Side-chain replacements in a minibinder against a NYN domain-containing protein

The starting design is an 89-residue minibinder with no reliably predicted position on its target, a NYN domain-containing protein from Puniceicoccales. All structures and binding outcomes here are computed, with no experimental measurements behind them.

Target sequence: MSETKRRKAFFFIDGFNLYHSILAAEKLMPEEQLKWLDIPSFCRSYLPLLGKDVDLGEVHYFSAYADHLQQEAPDKPERHRKFVRALTASKVIAHIGRFYPKQVWSHQLTMWLDAYEEKETDVAIACKVLSLAQRNAFDVAVLVTGDSDFSPLARTFIQDFPHKKIRFAFPFARISKELKQICLDSFTISKEAYQKYQFPDKVRLPSKKFVTIPQEWKPNSG

Starting design: MKLRYQAILEGGNRIVLRIYDENDNILLELSEEYKAEISSARRAARELVRRAARELERRGVENPRKVVRGVREMMEALVAFLEEQFDYF

Predicted structure:
């Protein structure tokens, strides 16, 4: 019997980066609804790419609720909250930041536009990765994002934790050439993976109650 | 002479289109309401383009198709921006 110590992989999910990838997949698969994603099952499916003896550890999900839309589109943050409840019922650790008002210059419109930007999640991801690495909580970190702003995190991690691994799982249509060059073992997530790993319509909560898929997210049953 | 035009977002629910003459006087000012849904914003933008085209033709503006093409491109950029603001679950 092998005496090889099993390694532990933590996944760190950039919620909006993944969400926009899901939207891109839905455009190519118009009969599908892919938003009710069973993130832990999806992450587990990629463990073989990380090595022979790798177990799933913690899954960390980072996002922010678009509460600035509460008055005009209240269903949007509510659907997102339902999804996060399903994730936490499946033992995902959620980290919810905030949207901040910002002015954005539009070259096409030649004007400043009032916008909202999710800012805290990138910093929260980087801080959590480094903090957990320092505490020796995992052997492998997998970041589910294609945002090249994580290049400094990747470089710092490689330098400071040479006996640990950092990899990127690029969501469909969100590949970063820069991150791939820094972390050569990074891989891509297919749109078919989103189709394969959906939660059931009802997800059991610890309280023995259920959270139910938003009606707007139900697949066409035709 | 090339007419100047701009789009203004008001109150988080209205697009205002202004078209100016060569002396910077307002030639046309049109508005449409939209809800925080991309289909609603697209509908509002398309209606503004359609209304602008009709008014520029009715008024005999020189080369109205060029102005309308520019207004359409501006409205498409505005809708793309609004889509990013509404595309949250």
């Amino acid at each position: 019997m092998s005496e090889t110590k099993r390694r532990k992989a933590f996944f760190f999910i950039d919620g909006f980066n993944l969400y926009h990838s899901i939207l891109a997949a839905e455009k190519l698969m118009p009969e599908e609804q892919l938003k009710w994603l069973d993130i832990p099952s999806f992450c587990r499916s990629y463990l073989p790419l990380l090595g022979k003896d790798v177990d799933l550890g913690e899954v960390h999900y980072f996002s922010a609720y678009a509460d600035h839309l509460q008055q005009e589109a209240p269903d949007k943050p509510e659907r997102h909250r339902k999804f996060v409840r399903a994730l936490t019922a499946s033992k995902v650790i959620a980290h919810i930041g905030r949207f901040y008002p910002k002015q954005v210059w539009s070259h096409q419109l030649t004007m400043w536009l009032d916008a909202y930007e999710e800012k805290e999640t990138d910093v929260a991801i980087a801080c959590k990765v480094l903090s957990l690495a320092q505490r020796n909580a995992f052997d492998v970190a997998v970041l589910v994002t294609g945002d090249s702003d994580f290049s400094p995190l990747a470089r710092t991690f490689i330098q400071d934790f040479p006996h640990k691994k950092i990899r990127f799982a690029f969501p469909f249509a969100r590949i970063s050439k820069e991150l791939k060059q820094i972390c050569l073992d990074s891989f891509t997530i297919s749109k078919e993976a989103y189709q394969k790993y959906q939660f059931p319509d009802k997800v059991r909560l610890p309280s023995k109650k259920f959270v139910t898929i938003p009606q707007e997210w139900k697949p066409n049953s035709g | 002479m090339k007419l100047r035009y701009q789009a203004i977002l008001e109150g988080g629910n209205r697009i205002v289109l202004r078209i100016y003459d060569e002396n910077d006087n307002i030639l046309l000012e049109l508005s449409e309401e939209y809800k925080a849904e991309i289909s609603s914003a697209r509908r509002a933008a398309r209606e503004l383009v359609r209304r602008a085209a009709r008014e520029l033709e009715r008024r005999g503006v020189e080369n109205p198709r060029k102005v309308v093409r520019g207004v359409r491109e501006m409205m498409e950029a505005l809708v793309a921006f609004l889509e990013e603001q509404f595309d949250y679950f």

1. Q: Is the M74L/F89L variant likely to gain or lose affinity relative to the starting design? A: Likely to lose it. Leucine replaces a methionine in the binder's second helix and the phenylalanine at the tip of its C-terminal tail. Both sites stay hydrophobic, and neither design is placed well enough for contacts to explain the loss. The starting design stays.

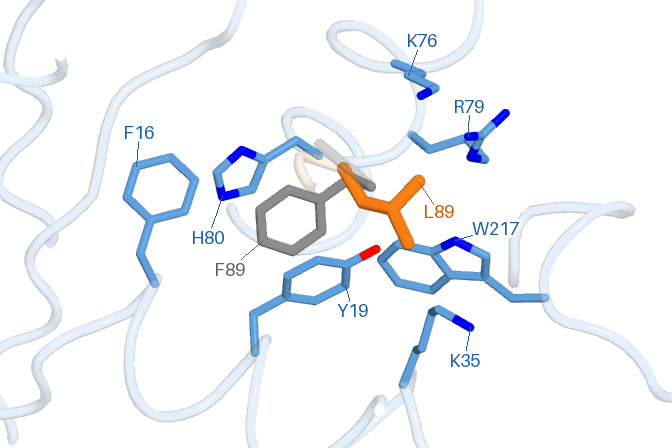
F89L, with the old side chain in gray, the new one in orange and target residues, including Phe16, Tyr19, His80 and Trp217, in blue. These views use one predicted model apiece and draw its polar contacts as dashes; only those that persist from model to model count as bonds in the text.

2. Q: Is it correct to say that G12K/F81H is predicted to outperform the starting design? A: Correct, and the binder now has a defined place on the target. Lys12, in a loop, lies against target Glu72 and forms a salt bridge with it. His81, in the second helix, rests on target Leu113 and hydrogen-bonds to the backbone of target Asp114. Glycine and phenylalanine cannot supply these polar side-chain interactions, so either replacement may help settle the binder. Both are carried forward.

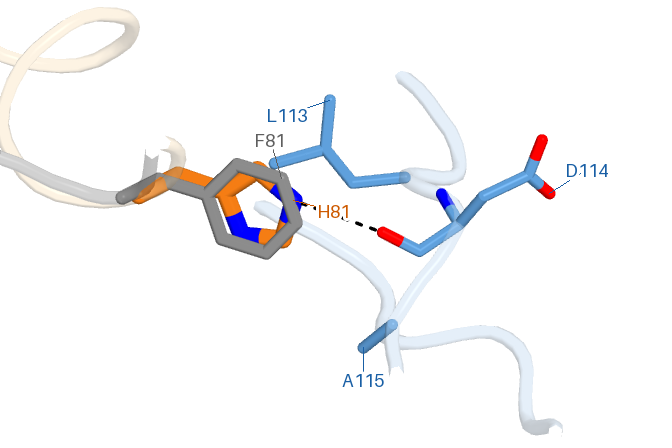
F81H beside target Leu113, Asp114 and Ala115.

3. Q: Would A77K/D87V/F89Q be expected to bind less well than the best design so far? A: Yes, far less well, and its placement becomes uncertain. Previously, binder Ala77 sat against target Gln108 and Leu109, and binder Asp87 hydrogen-bonded to target His20. Binder Phe89 nestled among target Phe16, Tyr19, His80 and Trp217. Glutamine probably suits that aromatic pocket poorly, though the added charge at 77 or the missing polar group at 87 could also matter. None is kept.

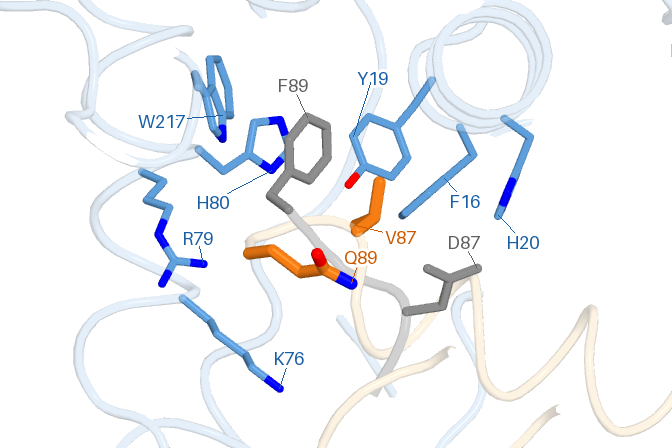
F89Q and D87V with target Phe16, Tyr19, His20, His80 and Trp217.

4. Q: Is I8R/M74L/A77V a predicted upgrade? A: Yes, an upgrade. In the binder's first strand, Arg8 reaches target Met111, whereas Ile8 had no consistent partner. In the second helix, Leu74 still meets target Leu109, and Val77 meets target Gln108 and Leu109, perhaps filling that space better than alanine. Elsewhere, binder Asn13 gains a hydrogen bond to target Glu72, while binder Asp87 loses its bond and packing with target His20. All three replacements are carried forward.

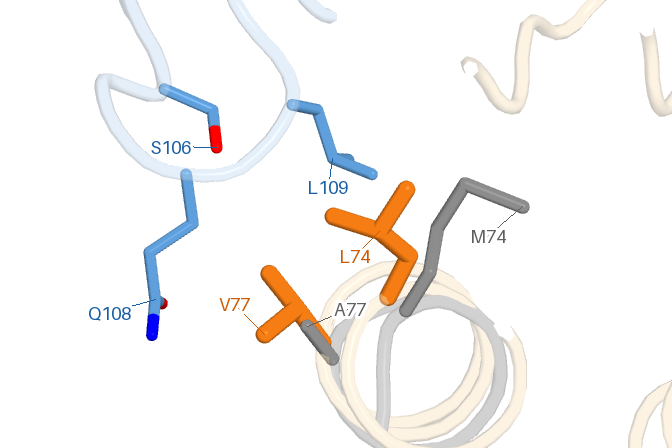
A77V and M74L with target Ser106, Gln108 and Leu109.

5. Q: Is A7L/K12L/L74Y likely to gain or lose affinity? A: Likely to lose it. Binder residue 12 leaves target Glu72 for target His68 and Tyr116, and binder Arg8 comes away from target Met111, although binder Asn13 now leans on Glu72. The new Leu7 only grazes Met111, and Tyr74 keeps the contact with target Leu109. Removing a positive charge beside a glutamate is one plausible cost. The variant is dropped.

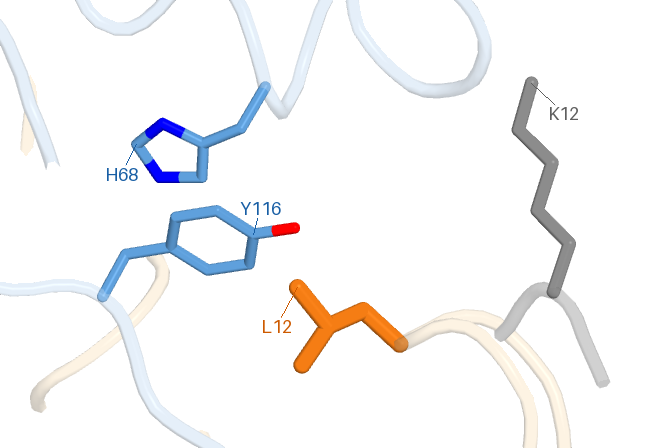
K12L with target His68 and Tyr116, the old binder overlaid on the new pose.

6. Q: Is it correct to expect N13F/L78M to outperform the best design so far? A: Incorrect; it is predicted to underperform. The binder's loop residue Asn13 hydrogen-bonded to target Glu72, whereas Phe13 merely lies against it. In the second helix, Met78 touches target Leu109 as leucine did. A nonpolar ring may be a poorer neighbor for a carboxylate, but the more flexible methionine could also contribute. Neither is kept.

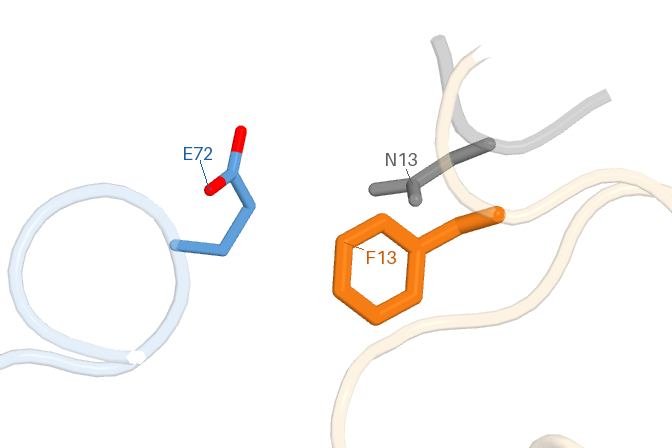
N13F beside target Glu72.

7. Q: Would V77K/L78M/D87L/Y88S bind less well than the best design so far? A: Yes, far less well by prediction, with no dependable binding arrangement. Tyr88 in the binder's tail had covered target Phe16, Ala66 and Phe99, a hydrophobic patch that serine is probably too small and polar to cover. Lysine at 77 again brings charge to a site facing target Leu109. Binder Leu78 had also touched that leucine, while Asp87 only brushed the target. The four effects cannot be separated, and all four replacements are discarded.

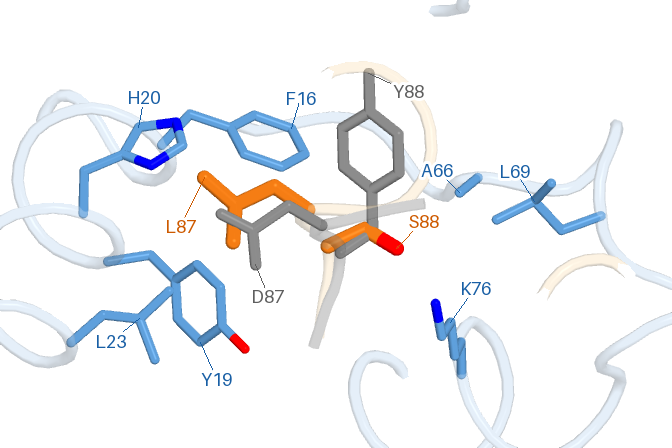
Y88S and D87L with target Phe16, Tyr19, His20, Leu23 and Ala66.

8. Q: Is L74M/V77S/F86D an upgrade? A: No, a large predicted downgrade, and the binder no longer docks convincingly. Its Leu74 and Val77 had both rested on target Leu109, and serine offers less nonpolar surface there. Binder Phe86 had hydrogen-bonded through its backbone to target Lys76. Aspartate could in principle keep that bond, but it and serine may weaken the second helix. Nothing is carried forward.

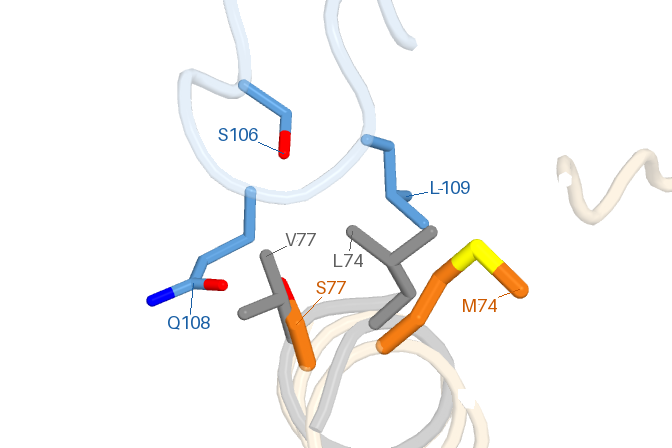
V77S and L74M with target Ser106, Gln108 and Leu109.

9. Q: Is A7R/L9W likely to gain or lose affinity? A: Likely to lose it. Both sites are in the binder's first strand. Arg7, like alanine, only skims target Leu109 and Met111. Trp9 settles against target Leu113, where leucine made glancing contact with that residue and Met111. These contacts do not explain the loss, and the variant is set aside.

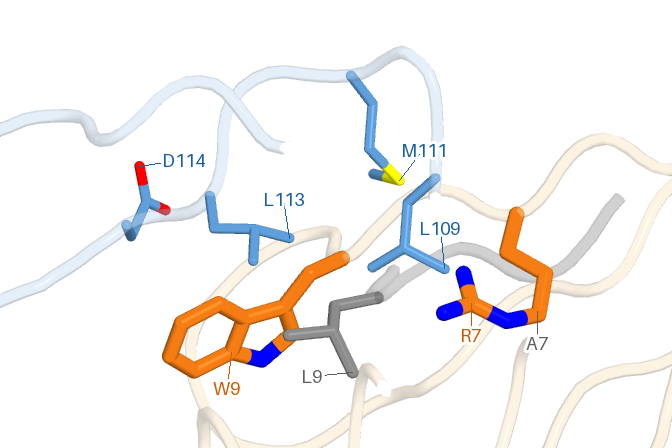
L9W and A7R with target Leu109, Met111, Leu113 and Asp114.

10. Q: Is it correct to say that D87Y/F89Q outperforms the best design so far? A: Incorrect; its predicted binding is far poorer and its position unresolved. Binder Asp87 had only light contact with target Tyr19, His20 and Leu23. Binder Phe89, however, occupied the aromatic pocket, with backbone hydrogen bonds to target Tyr19 and Arg79. Losing that ring seems the likelier cause, although both variants containing F89Q also change residue 87. Neither replacement is kept.

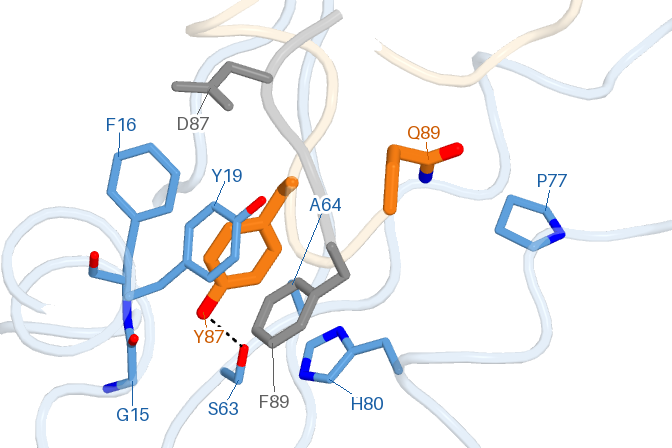
F89Q and D87Y with target Phe16, Tyr19, Ser63 and His80.

11. Q: Would L78I/F86L/D87N bind less well than the best design so far? A: No, it is predicted to bind better. Binder Ile78 retains the contact with target Leu109, and binder Leu86 retains the backbone hydrogen bond to target Lys76. Asn87 removes a negative charge from the tail and lightly touches target Tyr19 and Leu23. The contacts change too little to account for the gain. All three replacements are carried forward.

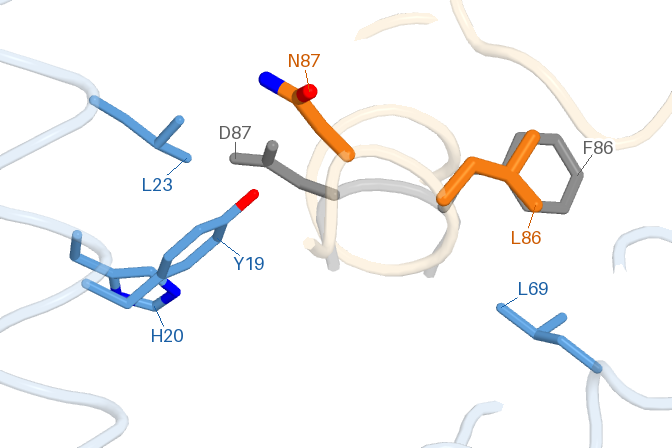
F86L and D87N with target Tyr19, His20, Leu23 and Leu69.

12. Q: Is K12G/L74M/I78V/H81F an upgrade? A: No, a large downgrade in computed binding. Gly12 gives up the salt bridge to target Glu72, and binder Asn13 loses its hydrogen bond to the same residue. Phe81 lies on target Leu113 and Ala115 but cannot make histidine's bond to the backbone of target Asp114. Binder Met74 and Val78 still touch target Leu109, so the lost polar interactions are the more apparent explanation. The variant is dropped.

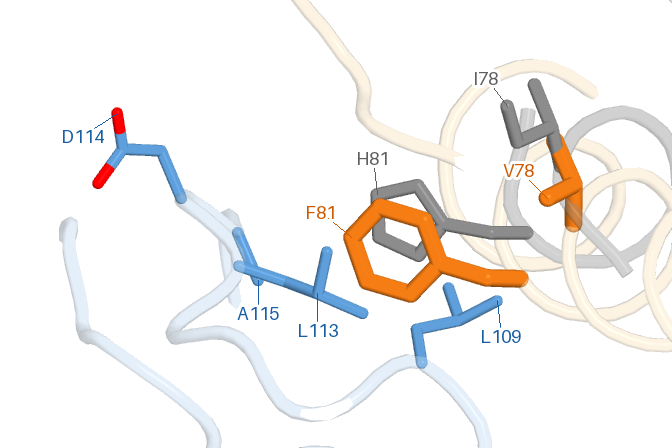
H81F and I78V with target Leu109, Leu113, Asp114 and Ala115.

13. Q: Is K12Y/N13R/I78Q/Q85M likely to gain or lose affinity? A: Likely to lose a great deal, along with any clear placement. Binder Lys12 and Asn13 had both engaged target Glu72, and binder Ile78 gave target Leu109 a nonpolar partner. Gln85, late in the second helix, lay on target Ala115 and hydrogen-bonded to the backbone of target Tyr116, a role methionine is ill equipped to fill. Disturbing all these sites together probably explains the loss. None is kept.

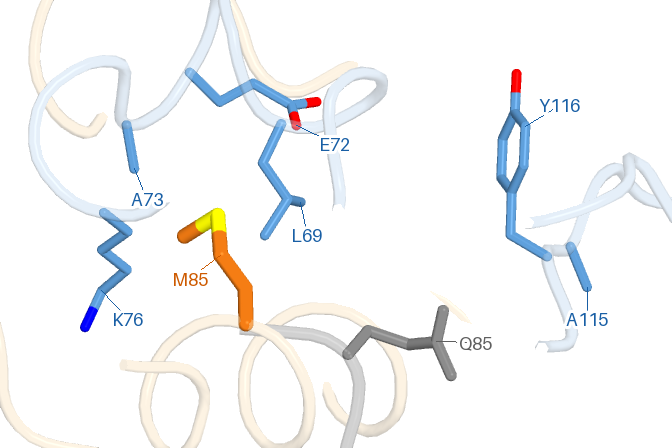
Q85M with target Leu69, Glu72, Lys76, Ala115 and Tyr116.

14. Q: Is it correct to expect N13M/A36E/E37D/H81F to outperform the best design so far? A: Incorrect; it is modelled to underperform. Met13 and Phe81 forfeit hydrogen bonds to target Glu72 and Asp114, respectively. In a binder loop, shortening Glu37 to aspartate loses a salt bridge to target Lys76. Next door, Glu36 trades alanine's contact with Glu72 for target Ala73 and Lys76 and a salt bridge to target Arg79, but it also approaches the negative target residues Asp75 and Glu216. Repulsion and lost bonds may outweigh the gains. The variant is discarded.

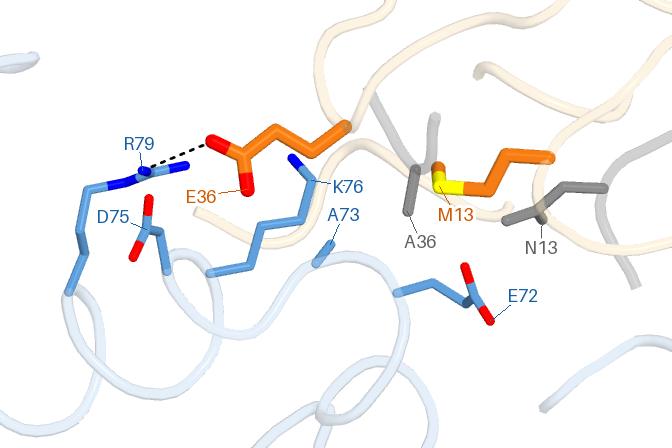
A36E and N13M with target Glu72, Ala73, Asp75, Lys76 and Arg79.

15. Q: Would A36F/R59Y/K66E/Y88I bind less well than the best design so far? A: No, it is expected to bind better. Phe36 keeps alanine's contact with target Glu72 and also reaches target Leu69. Ile88 covers target Phe16, Ala66 and Phe99 as tyrosine did. Binder residues 59 and 66, in the first and second helices, have no lasting target contact before or after. Extra nonpolar packing at 36 may help, though it is not tested alone. Binder Asn13 loses its hydrogen bond to Glu72, so that bond appears dispensable. All four replacements are carried forward.

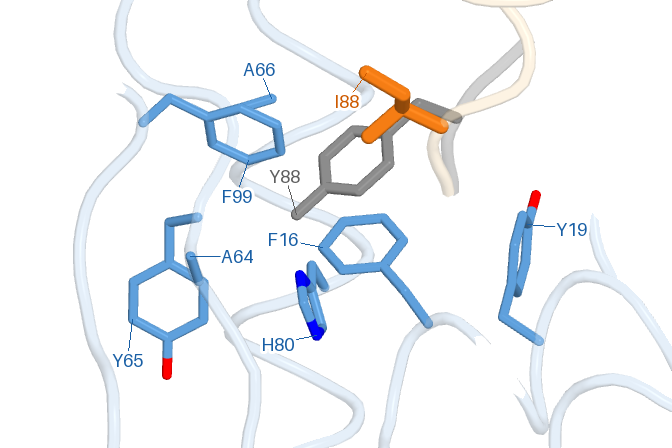
Y88I with target Phe16, Tyr19, Ala66 and Phe99.

16. Q: Is H81M/Q85W an upgrade? A: No, a large predicted downgrade that leaves the binder's position in doubt. Its His81 and Gln85 had hydrogen-bonded to the backbone of target Asp114 and Tyr116 while covering target Leu113 and Ala115. This exposed backbone probably needs well-placed polar partners, which methionine and bulky tryptophan may fail to provide. Neither is kept.

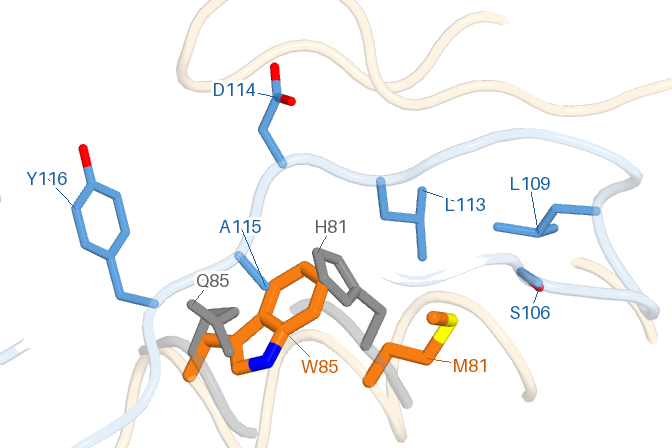
Q85W and H81M with target Leu113, Asp114, Ala115 and Tyr116.

The best design overall is variant 15, which combines I8R/G12K/A36F/R59Y/K66E/M74L/A77V/L78I/F81H/F86L/D87N/Y88I. It is predicted to bind far better than the starting design, through a confidently modelled interface.

Final design: MKLRYQARLEGKNRIVLRIYDENDNILLELSEEYKFEISSARRAARELVRRAARELERYGVENPREVVRGVRELMEVIVAHLEEQLNIF

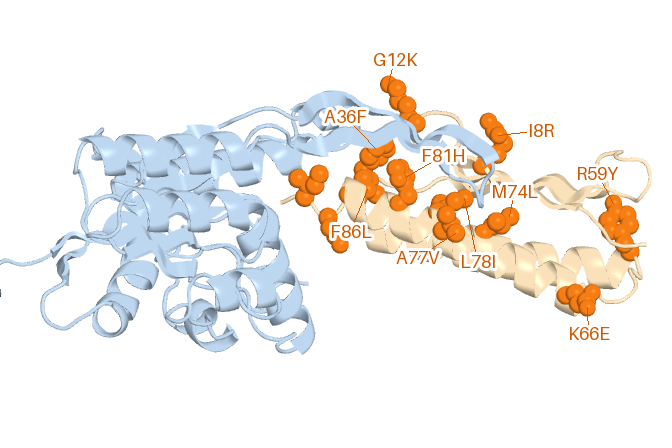
The final complex, with the target in pale blue, the binder in pale orange and side chains that differ from the start as orange spheres.

Every variant changes several residues, so the preferences at single positions are inferences. The predictions favor a hydrophobic end to the binder's tail, with Phe89 among target Phe16, Tyr19, His80 and Trp217, and isoleucine or tyrosine at 88 over target Phe16, Ala66 and Phe99. Along the second helix, they favor aliphatic Leu74, Val77 and Ile78 around target Leu109, followed by polar His81 and Gln85 to hydrogen-bond to the target's backbone. In the binder's loops, positive Lys12 pairs with target Glu72, negative Glu37 pairs with target Lys76, and Phe36 covers target Leu69. Binder Arg8 adds contact with target Met111.

The predictions disfavor variants that remove the ring at binder position 89, put serine at 88, or bring polar or charged side chains to 77 or 78. They also disfavor those that give up the lysine at 12 or replace the hydrogen-bonding side chains at 81 and 85 with hydrophobic ones.